User: What is the target, and where does the binder sit on it?

Target: MARTMSEPTYFILAALLDGPSHGYGVIKLAEQESGGRVRLAVGTLYGALDRLAGAGLVELDREETVQGRPRRYYRITPAGREAVTAEAERMRQAARAVTRRISPRTAQA

Starting nanobody: QLQLVESGGGLVQAGGSMRLSCAASRNTDDFIMGWHRQAPGKQRELVAKIYRTHPDYADSVKGRFTISRDNTKNTVYLQMNSLKVEDTAVYYCAAVDVLTLDPYWGQGTQVTVSS

Structure prediction before any mutation:
């Protein structure tokens, strides 16, 4: 089986590139940036964040109470930043294999 | 899917140096590679990890231990200098696949530091 980063993992990490965020913020950004393909239930998101934290790609930044409910903020680690950056480059190279062939930049008449 | 084989452990005098090696069964560019240790009666603890060019160390070993990797040999090293008796432990090579989040462990190698 080919080893690939899942779209949920990719967009969760991407949502954290600009700084720490809480679960709702991550869900919202992941849905927006994936064009609606990544829609995470709250429980699913926190399960994914726990797995990512166990792997060392994210970490808990802080926890606070907002309107009587706990709110955990997560931040991306240096390893997480490099992992998502490497995956983005892999996808860019794959896209160029297609766009190079159907949309050449050569000045041919 | 990934196999890890440690080597290099043994007996060393306090103040001495030792290098551990961990040979991986394939390329490790997409893995967080690391070393953990477990002393008798203690919990296993992270010693050092490296992802690509980014090492990270436990406070107890900073300045004394260096983690490095040789991608041409799929091998990760732990250079241990200024060894102390409290560094005595079984050292395990570990890997986490950053794409799948699957963990992998070696069998461990004993390091014994005598006074």
């Amino acid at each position: 089986m080919a080893r690939t980063m899942s779209e949920p993992t990719y967009f969760i990490l991407a949502a954290l590139l600009d700084g720490p965020s809480h679960g709702y913020g991550v869900i919202k950004l992941a849905e927006q940036e994936s064009g609606g393909r990544v829609r995470l239930a709250v429980g699913t998101l926190y399960g994914a964040l726990d797995r990512l934290a166990g792997a060392g790609l994210v970490e808990l930044d802080r926890e606070e109470t907002v309107q009587g409910r706990p709110r955990r903020y997560y931040r991306i680690t240096p390893a997480g930043r490099e992992a998502v950056t490497a995956e983005a480059e892999r996808m860019r190279q794959a896209a160029r294999a297609v766009t190079r062939r159907i949309s050449p930049r050569t000045a041919q008449a | 899917q990934l196999q890890l084989v440690e080597s290099g452990g043994g007996l060393v005098q306090a103040g001495g140096s030792m290098r551990l090696s961990c040979a991986a069964s394939r390329n490790t560019d997409d893995f967080i590679m690391g070393w953990h240790r477990q002393a008798p009666g203690k919990q296993r603890e992270l010693v050092a990890k490296i992802y690509r060019t980014h090492p990270d160390y436990a406070d107890s070993v900073k300045g004394r231990f260096t983690i490095s990797r040789d991608n041409t040999k799929n091998t990760v090293y732990l250079q241990m200098n200024s060894l102390k008796v409290e560094d005595t432990a079984v050292y395990y090579c570990a890997a986490v696949d950053v794409l799948t989040l699957d963990p992998y462990w070696g069998q461990g190698t004993q390091v014994t530091v005598s006074s």

Model: The target is a PadR-family transcription regulator from the Terrabacteria group. The site takes in its N-terminal stretch around Arg3, a helix end and loop from Arg51 to Leu57, and a helical face from Pro78 to Arg90. Numbering is sequential along each chain, with no antibody scheme. All structures and binding outcomes here are computed, not measured.

User: Would a binder with Arg52 to Tyr be preferred over the starting sequence?

Model: No, the start is predicted to bind better. In CDR2, Arg52 rests against the target's Glu82, though also near its Arg90. The mutant has no reliable pose, so the value of a positive charge beside Glu82 is only an inference.

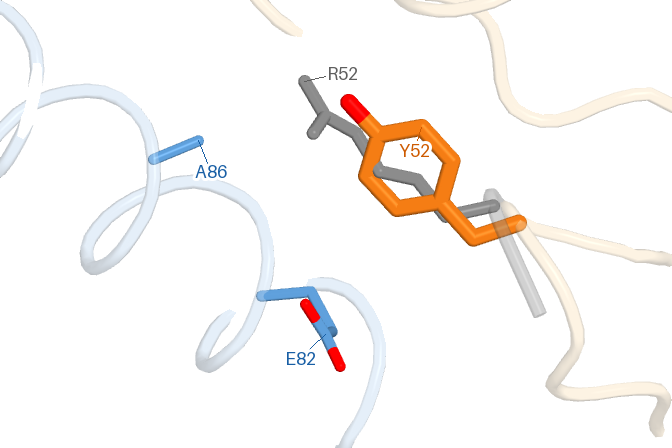
Arg52 to Tyr, with the old side chain gray, the new one orange, and target Glu82 and Ala86 blue. Only one of the repeated predictions is pictured each time, with dashes for its possible hydrogen bonds; a bond that most other predictions lack is treated as absent in the text.

User: Is Ile32 to Val a favourable replacement?

Model: Yes, it is predicted to be, and this mutant becomes the parent sequence. In CDR1, Ile32 grazes target Ala55, Leu57 and Ala79; valine grazes only the first two. The binder's His54 gains packing against target Pro78 and Ala79, so the smaller residue may let CDR2 settle closer.

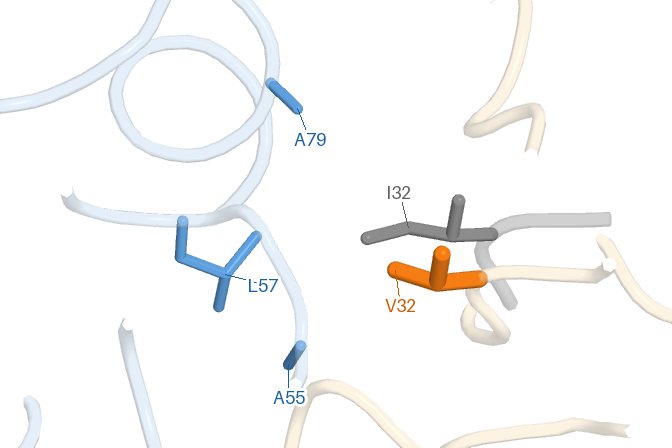
Ile32 to Val, with target Ala55, Leu57 and Ala79.

User: Assume Val96 to Ile is introduced. Is binding predicted to drop?

Model: No, it is predicted to rise, and Ile96 is kept. Both side chains lie against target Ala55 from CDR3, while the binder's Val98 loses its contact with target Ala83. The extra carbon may cover Ala55 better, but the contacts do not clearly explain the gain.

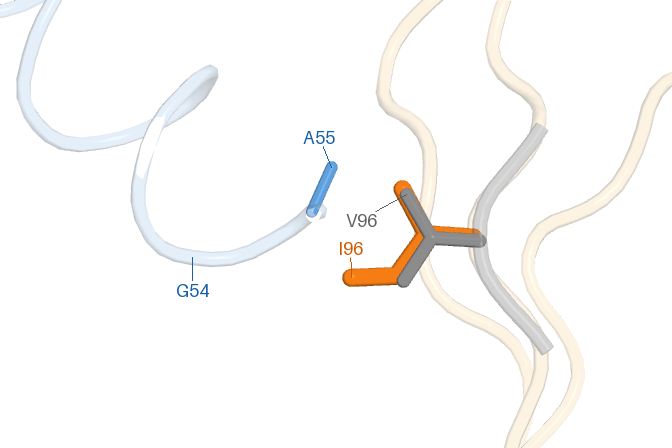
Val96 to Ile, with target Gly54 and Ala55.

User: After Lys49 to Thr, does the nanobody bind more or less avidly?

Model: Less avidly, by prediction. Lys49 in CDR2 just reaches target Gly56, whereas threonine makes no lasting contact. The binder's Val98 regains target Ala83, but that apparently does not make up for the shorter reach.

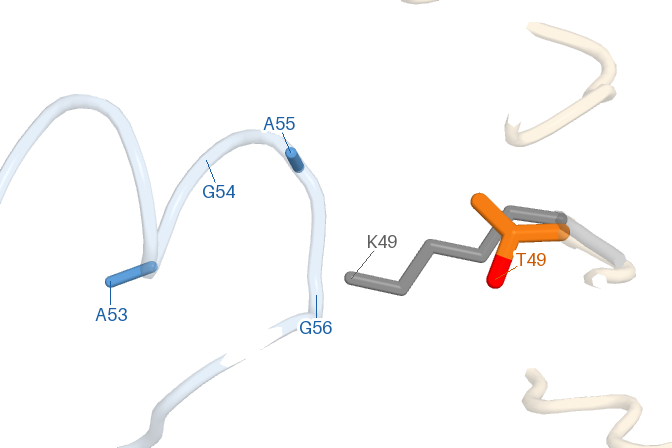
Lys49 to Thr, with target Ala53 through Gly56.

User: So if I introduce Leu99 to Phe, does binding go down?

Model: Yes, predicted binding drops sharply. Leu99 in CDR3 nestles against target Arg3, Thr4 and Met5, and the mutant finds no dependable pose. A rigid ring may be too bulky for that spot.

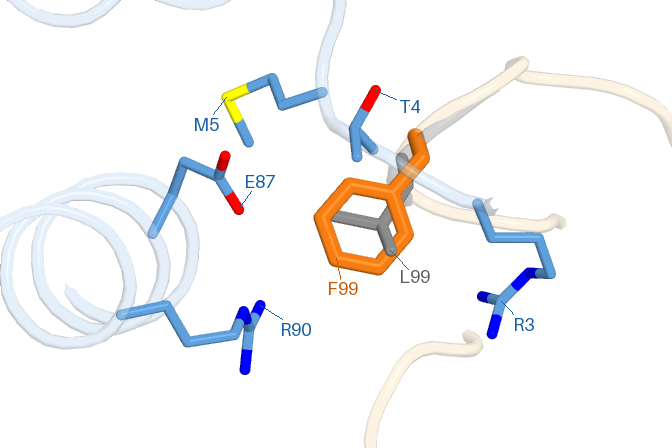
Leu99 to Phe, with target Arg3, Thr4, Met5, Glu87 and Arg90.

User: Would Tyr51 to Arg with Leu101 to Phe be preferred over the parent sequence?

Model: No, the parent is predicted to bind far better. Its Tyr51 in CDR2 covers target Ala79, Glu82 and Ala83, and its Leu101 in CDR3 meets target Arg51 and Leu52. The mutant cannot be placed with confidence. Either replacement could spoil a close fit, and their effects cannot be separated.

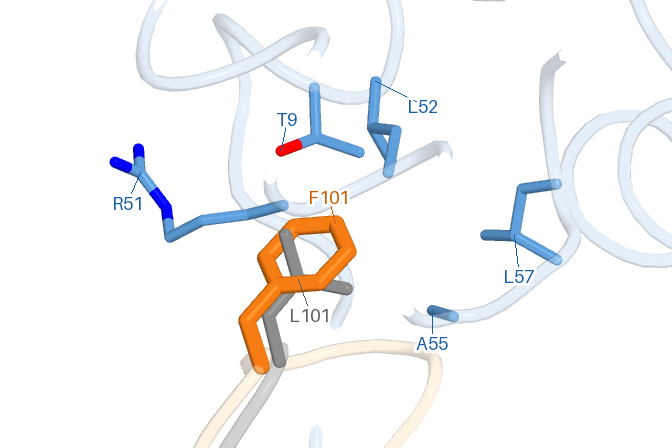
Leu101 to Phe, with target Thr9, Arg51, Leu52, Ala55 and Leu57.

User: Is Val98 to Thr together with Leu99 to Asp favourable?

Model: No, the pair is predicted to be very unfavourable. In the parent, Val98 touches target Leu57 and Leu99 lies along the target's N-terminal stretch; the mutant has no trustworthy pose. Burying polar groups, especially a charge, in place of these hydrophobic CDR3 residues is probably costly.

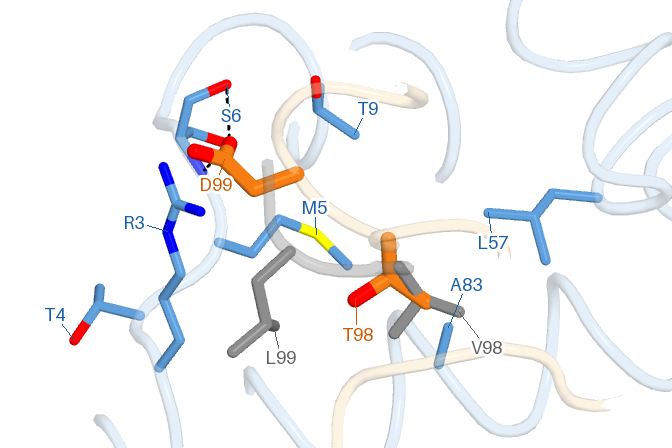
Val98 to Thr and Leu99 to Asp, with target Arg3 through Ser6, Leu57 and Ala83.

User: Assume Val98 to Thr comes alone. Is binding predicted to drop?

Model: Yes, it is predicted to drop, though less steeply. Threonine still contacts target Leu57, but swaps a methyl for a hydroxyl that likely suits this nonpolar neighbour poorly. The milder loss suggests that Asp99 adds harm of its own in the double mutant.

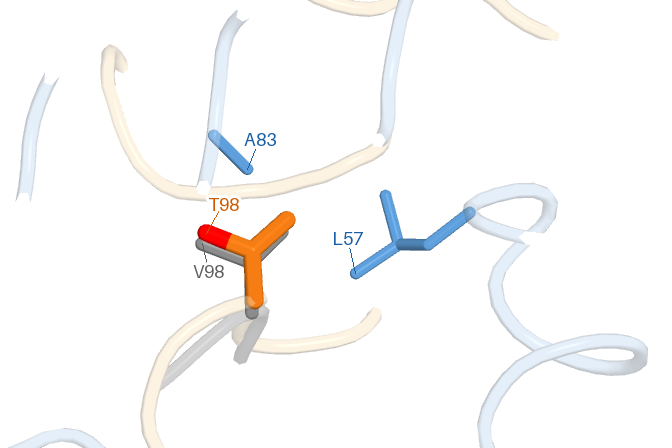
Val98 to Thr, with target Leu57 and Ala83.

User: After Asp97 to Asn, is binding stronger or weaker?

Model: Weaker, as modelled. Asp97 in CDR3 forms a salt bridge with target Arg3. Asparagine is similar in size but neutral and holds no steady contact, which points to the charge as what matters.

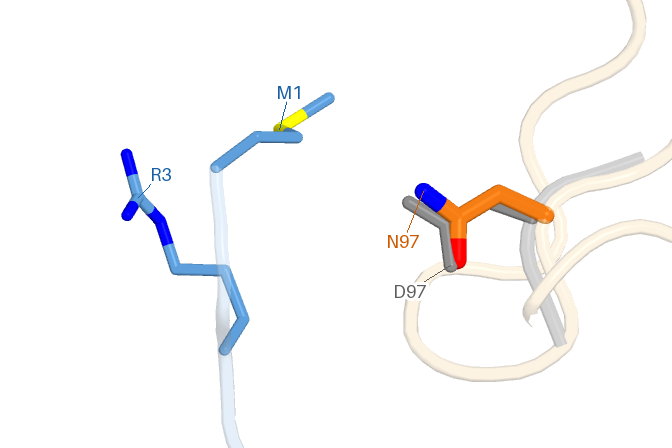
Asp97 to Asn, with target Met1 and Arg3.

User: If I introduce Lys49 to Arg and Pro103 to Ser, does binding go down?

Model: No, predicted binding goes up greatly, and both replacements enter the parent sequence. Where lysine only brushes target Gly56, arginine hydrogen-bonds to the backbone of target Gly54. The binder's Val98 also recovers target Ala83. Neither proline nor serine at 103 makes a stable target contact. Arginine suits the exposed carbonyls at a helix end, making it the likelier cause, but the pair does not isolate it.

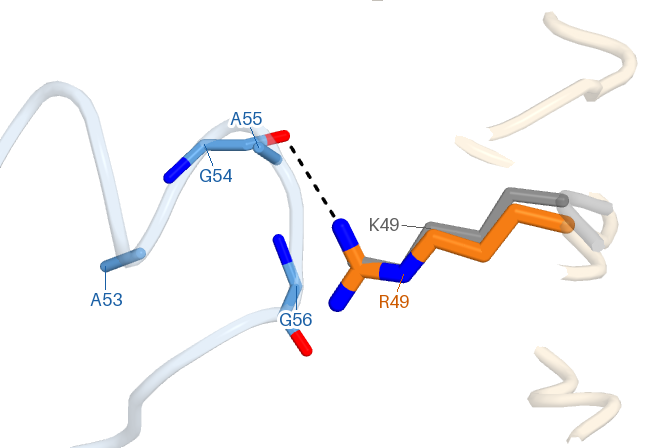
Lys49 to Arg, with target Ala53 through Gly56.

User: Would a mutant with Arg49 to Val and Leu99 to Trp be preferred?

Model: No, the parent sequence is expected to bind far better. No convincing pose emerges. Valine's side chain cannot make the hydrogen bond to target Gly54, and tryptophan may crowd target Arg3 and Met5, where leucine sits. Both could contribute.

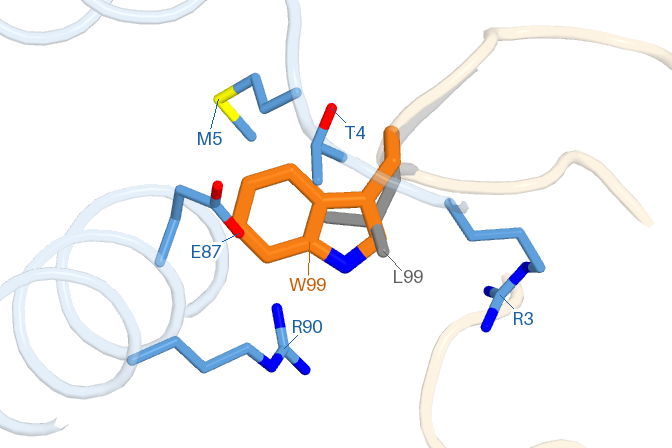
Leu99 to Trp laid onto the parent's pose, with target Arg3, Thr4, Met5, Glu87 and Arg90.

User: Is His54 to Arg a favourable change?

Model: No, it is computed to be unfavourable. His54 in CDR2 fits against target Pro78, Ala79 and Glu82 and hydrogen-bonds to that glutamate. Arginine keeps Pro78 and forms a salt bridge with Glu82, but gives up the other packing. The compact ring's fit seems worth more than the added charge pair.

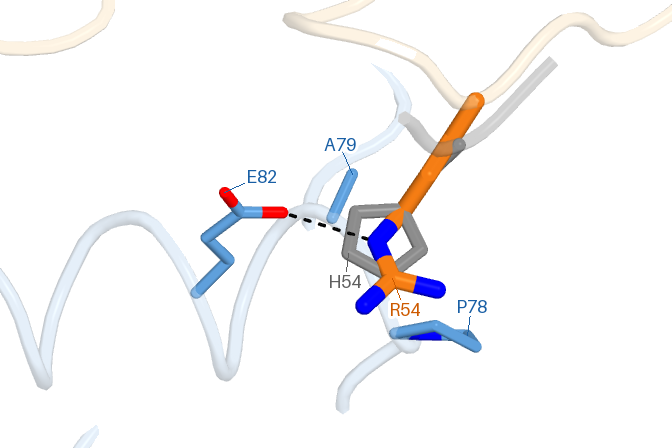
His54 to Arg, with target Pro78, Ala79 and Glu82.

User: Assume Thr28 to Val and Arg49 to Lys are introduced. Is a drop predicted?

Model: Yes, a large drop is predicted. Position 28 in CDR1 has no persistent target contact either way. Lysine trades the bond to target Gly54 for a glancing touch on Gly56, and the binder's Asp30 loses its salt bridge to target Arg3. Ser103 is still present, which strengthens the case for Arg49, although Val28 may play a part.

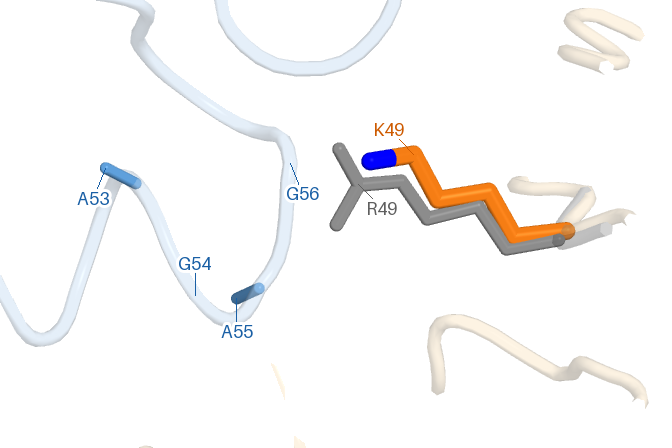
Arg49 to Lys, with target Ala53 through Gly56.

User: After Arg49 to Trp and Leu99 to Trp, does it bind more or less avidly?

Model: Far less avidly, by prediction. The parent's Arg49 bonds to target Gly54 and its Leu99 meets target Arg3 and Met5, while the mutant's placement is uncertain. The large rings may not fit, but neither can be blamed individually.

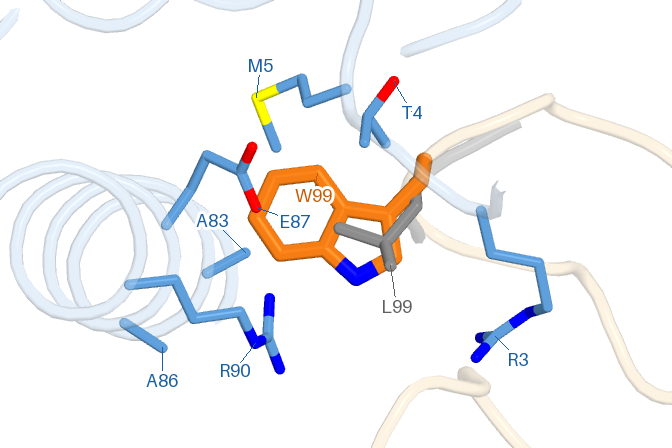
Leu99 to Trp laid onto the parent's pose, with target Arg3 through Met5, Ala83, Ala86, Glu87 and Arg90.

User: So if I combine Arg49 to Lys with Asp97 to Asn, does binding go down?

Model: Yes, modelled binding falls steeply. The hydrogen bond to target Gly54 disappears, as do the salt bridges from binder Asp97 and Asp30 to target Arg3. Val98 loses target Ala83, though Leu99 picks up target Thr4. Weakening two polar anchors plausibly explains a larger loss than with Asn97 alone in the earlier parent.

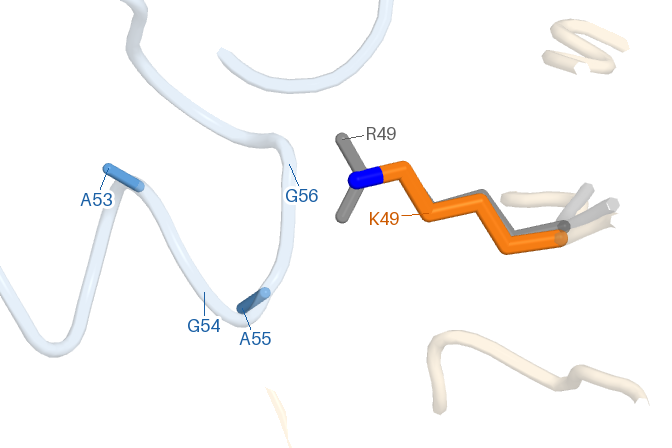
Arg49 to Lys, with target Ala53, Gly54, Ala55 and Gly56.

User: Would Phe31 to Asp with Leu101 to Val be preferred over the parent sequence?

Model: No, the prediction strongly favours the parent. Phe31 in CDR1 only skims target Arg3, and aspartate forms no steady contact despite its complementary charge. Valine at 101 keeps target Arg51 but no longer reaches target Leu52. Lost packing or an altered CDR1 could be responsible.

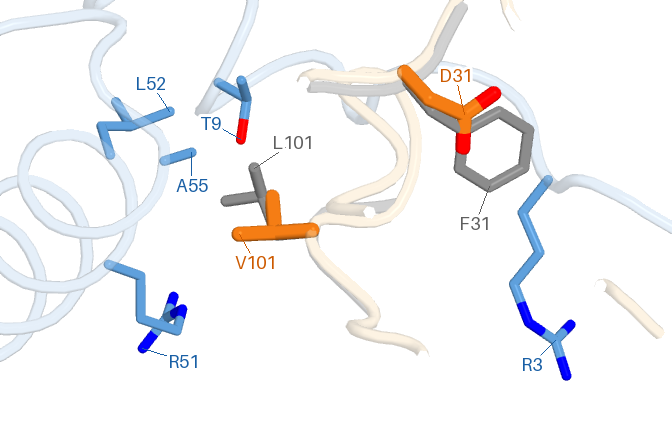
Phe31 to Asp and Leu101 to Val, with target Arg3, Thr9, Arg51, Leu52 and Ala55.

User: Is Thr53 to Gln favourable?

Model: It is predicted to be about neutral, so the parent sequence keeps threonine. This CDR2 residue makes only marginal contact with target Glu82, and glutamine makes none that lasts, so little seems to be at stake.

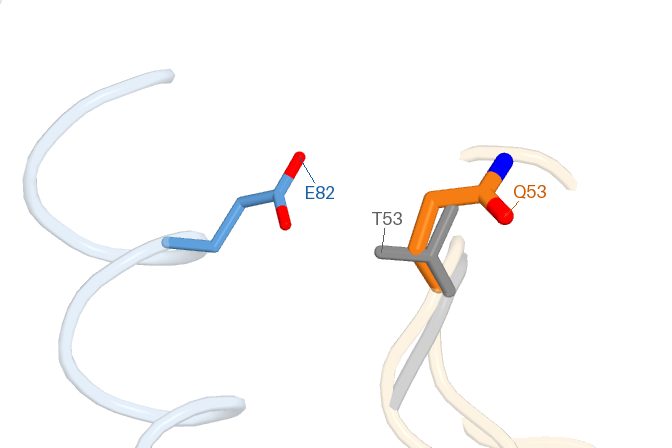
Thr53 to Gln, with target Glu82.

User: Assume the binder carries Arg52 to Leu. Is binding predicted to drop?

Model: Yes, it is predicted to drop a great deal. In the current parent, Arg52 both leans on target Glu82 and forms a salt bridge with it. Leucine keeps only the packing. As with tyrosine, losing the positive charge appears to outweigh any relief from repulsion by target Arg90.

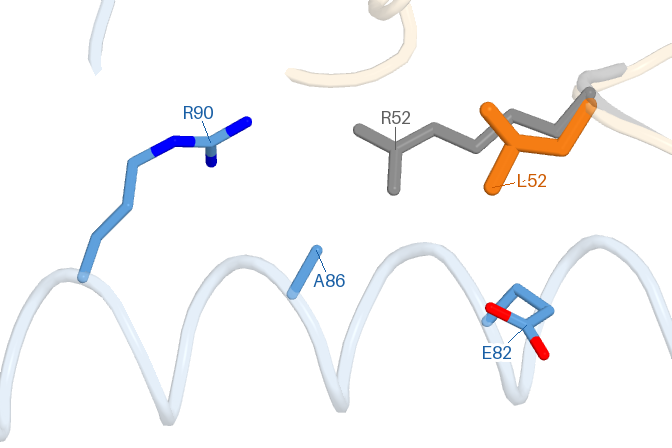
Arg52 to Leu, with target Glu82, Ala86 and Arg90.

User: Which design is best overall, and what does this target want from a binder?

Model: The best carries Ile32 to Val, Lys49 to Arg, Val96 to Ile and Pro103 to Ser. It is predicted to bind far better than the start, with a confidently modelled interface.

Final nanobody: QLQLVESGGGLVQAGGSMRLSCAASRNTDDFVMGWHRQAPGKQRELVARIYRTHPDYADSVKGRFTISRDNTKNTVYLQMNSLKVEDTAVYYCAAIDVLTLDSYWGQGTQVTVSS

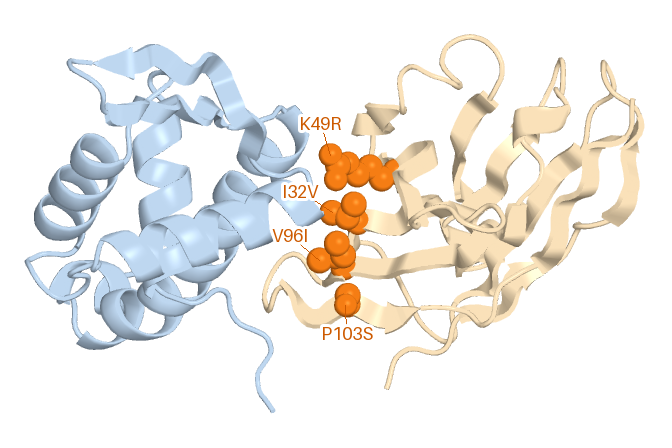
The final complex, with the target pale blue, the binder pale orange and the side chains that differ from the start as orange spheres.

The predictions favour polar anchors in each part of the site: Arg49 for the backbone of target Gly54, Arg52 and His54 for target Glu82, and Asp97 for target Arg3. The binder's Asp30 also pairs with target Arg3 and Arg90, and its Tyr51 covers the helix around target Ala79, though neither is tested alone.

Between these anchors, they favour aliphatic side chains of the appropriate size: Ile96 on target Ala55, Val98 on target Leu57 and Ala83, Leu99 on target Arg3 and Met5, and Leu101 on target Arg51 and Leu52, with the smaller valine at binder position 32.

In the binder, they argue against an aromatic ring at 99, polar groups at 98 or 99, removing the charge at 52 or 97, and giving up arginine at 49. They also discourage trading the close fit of His54 for an extra salt bridge.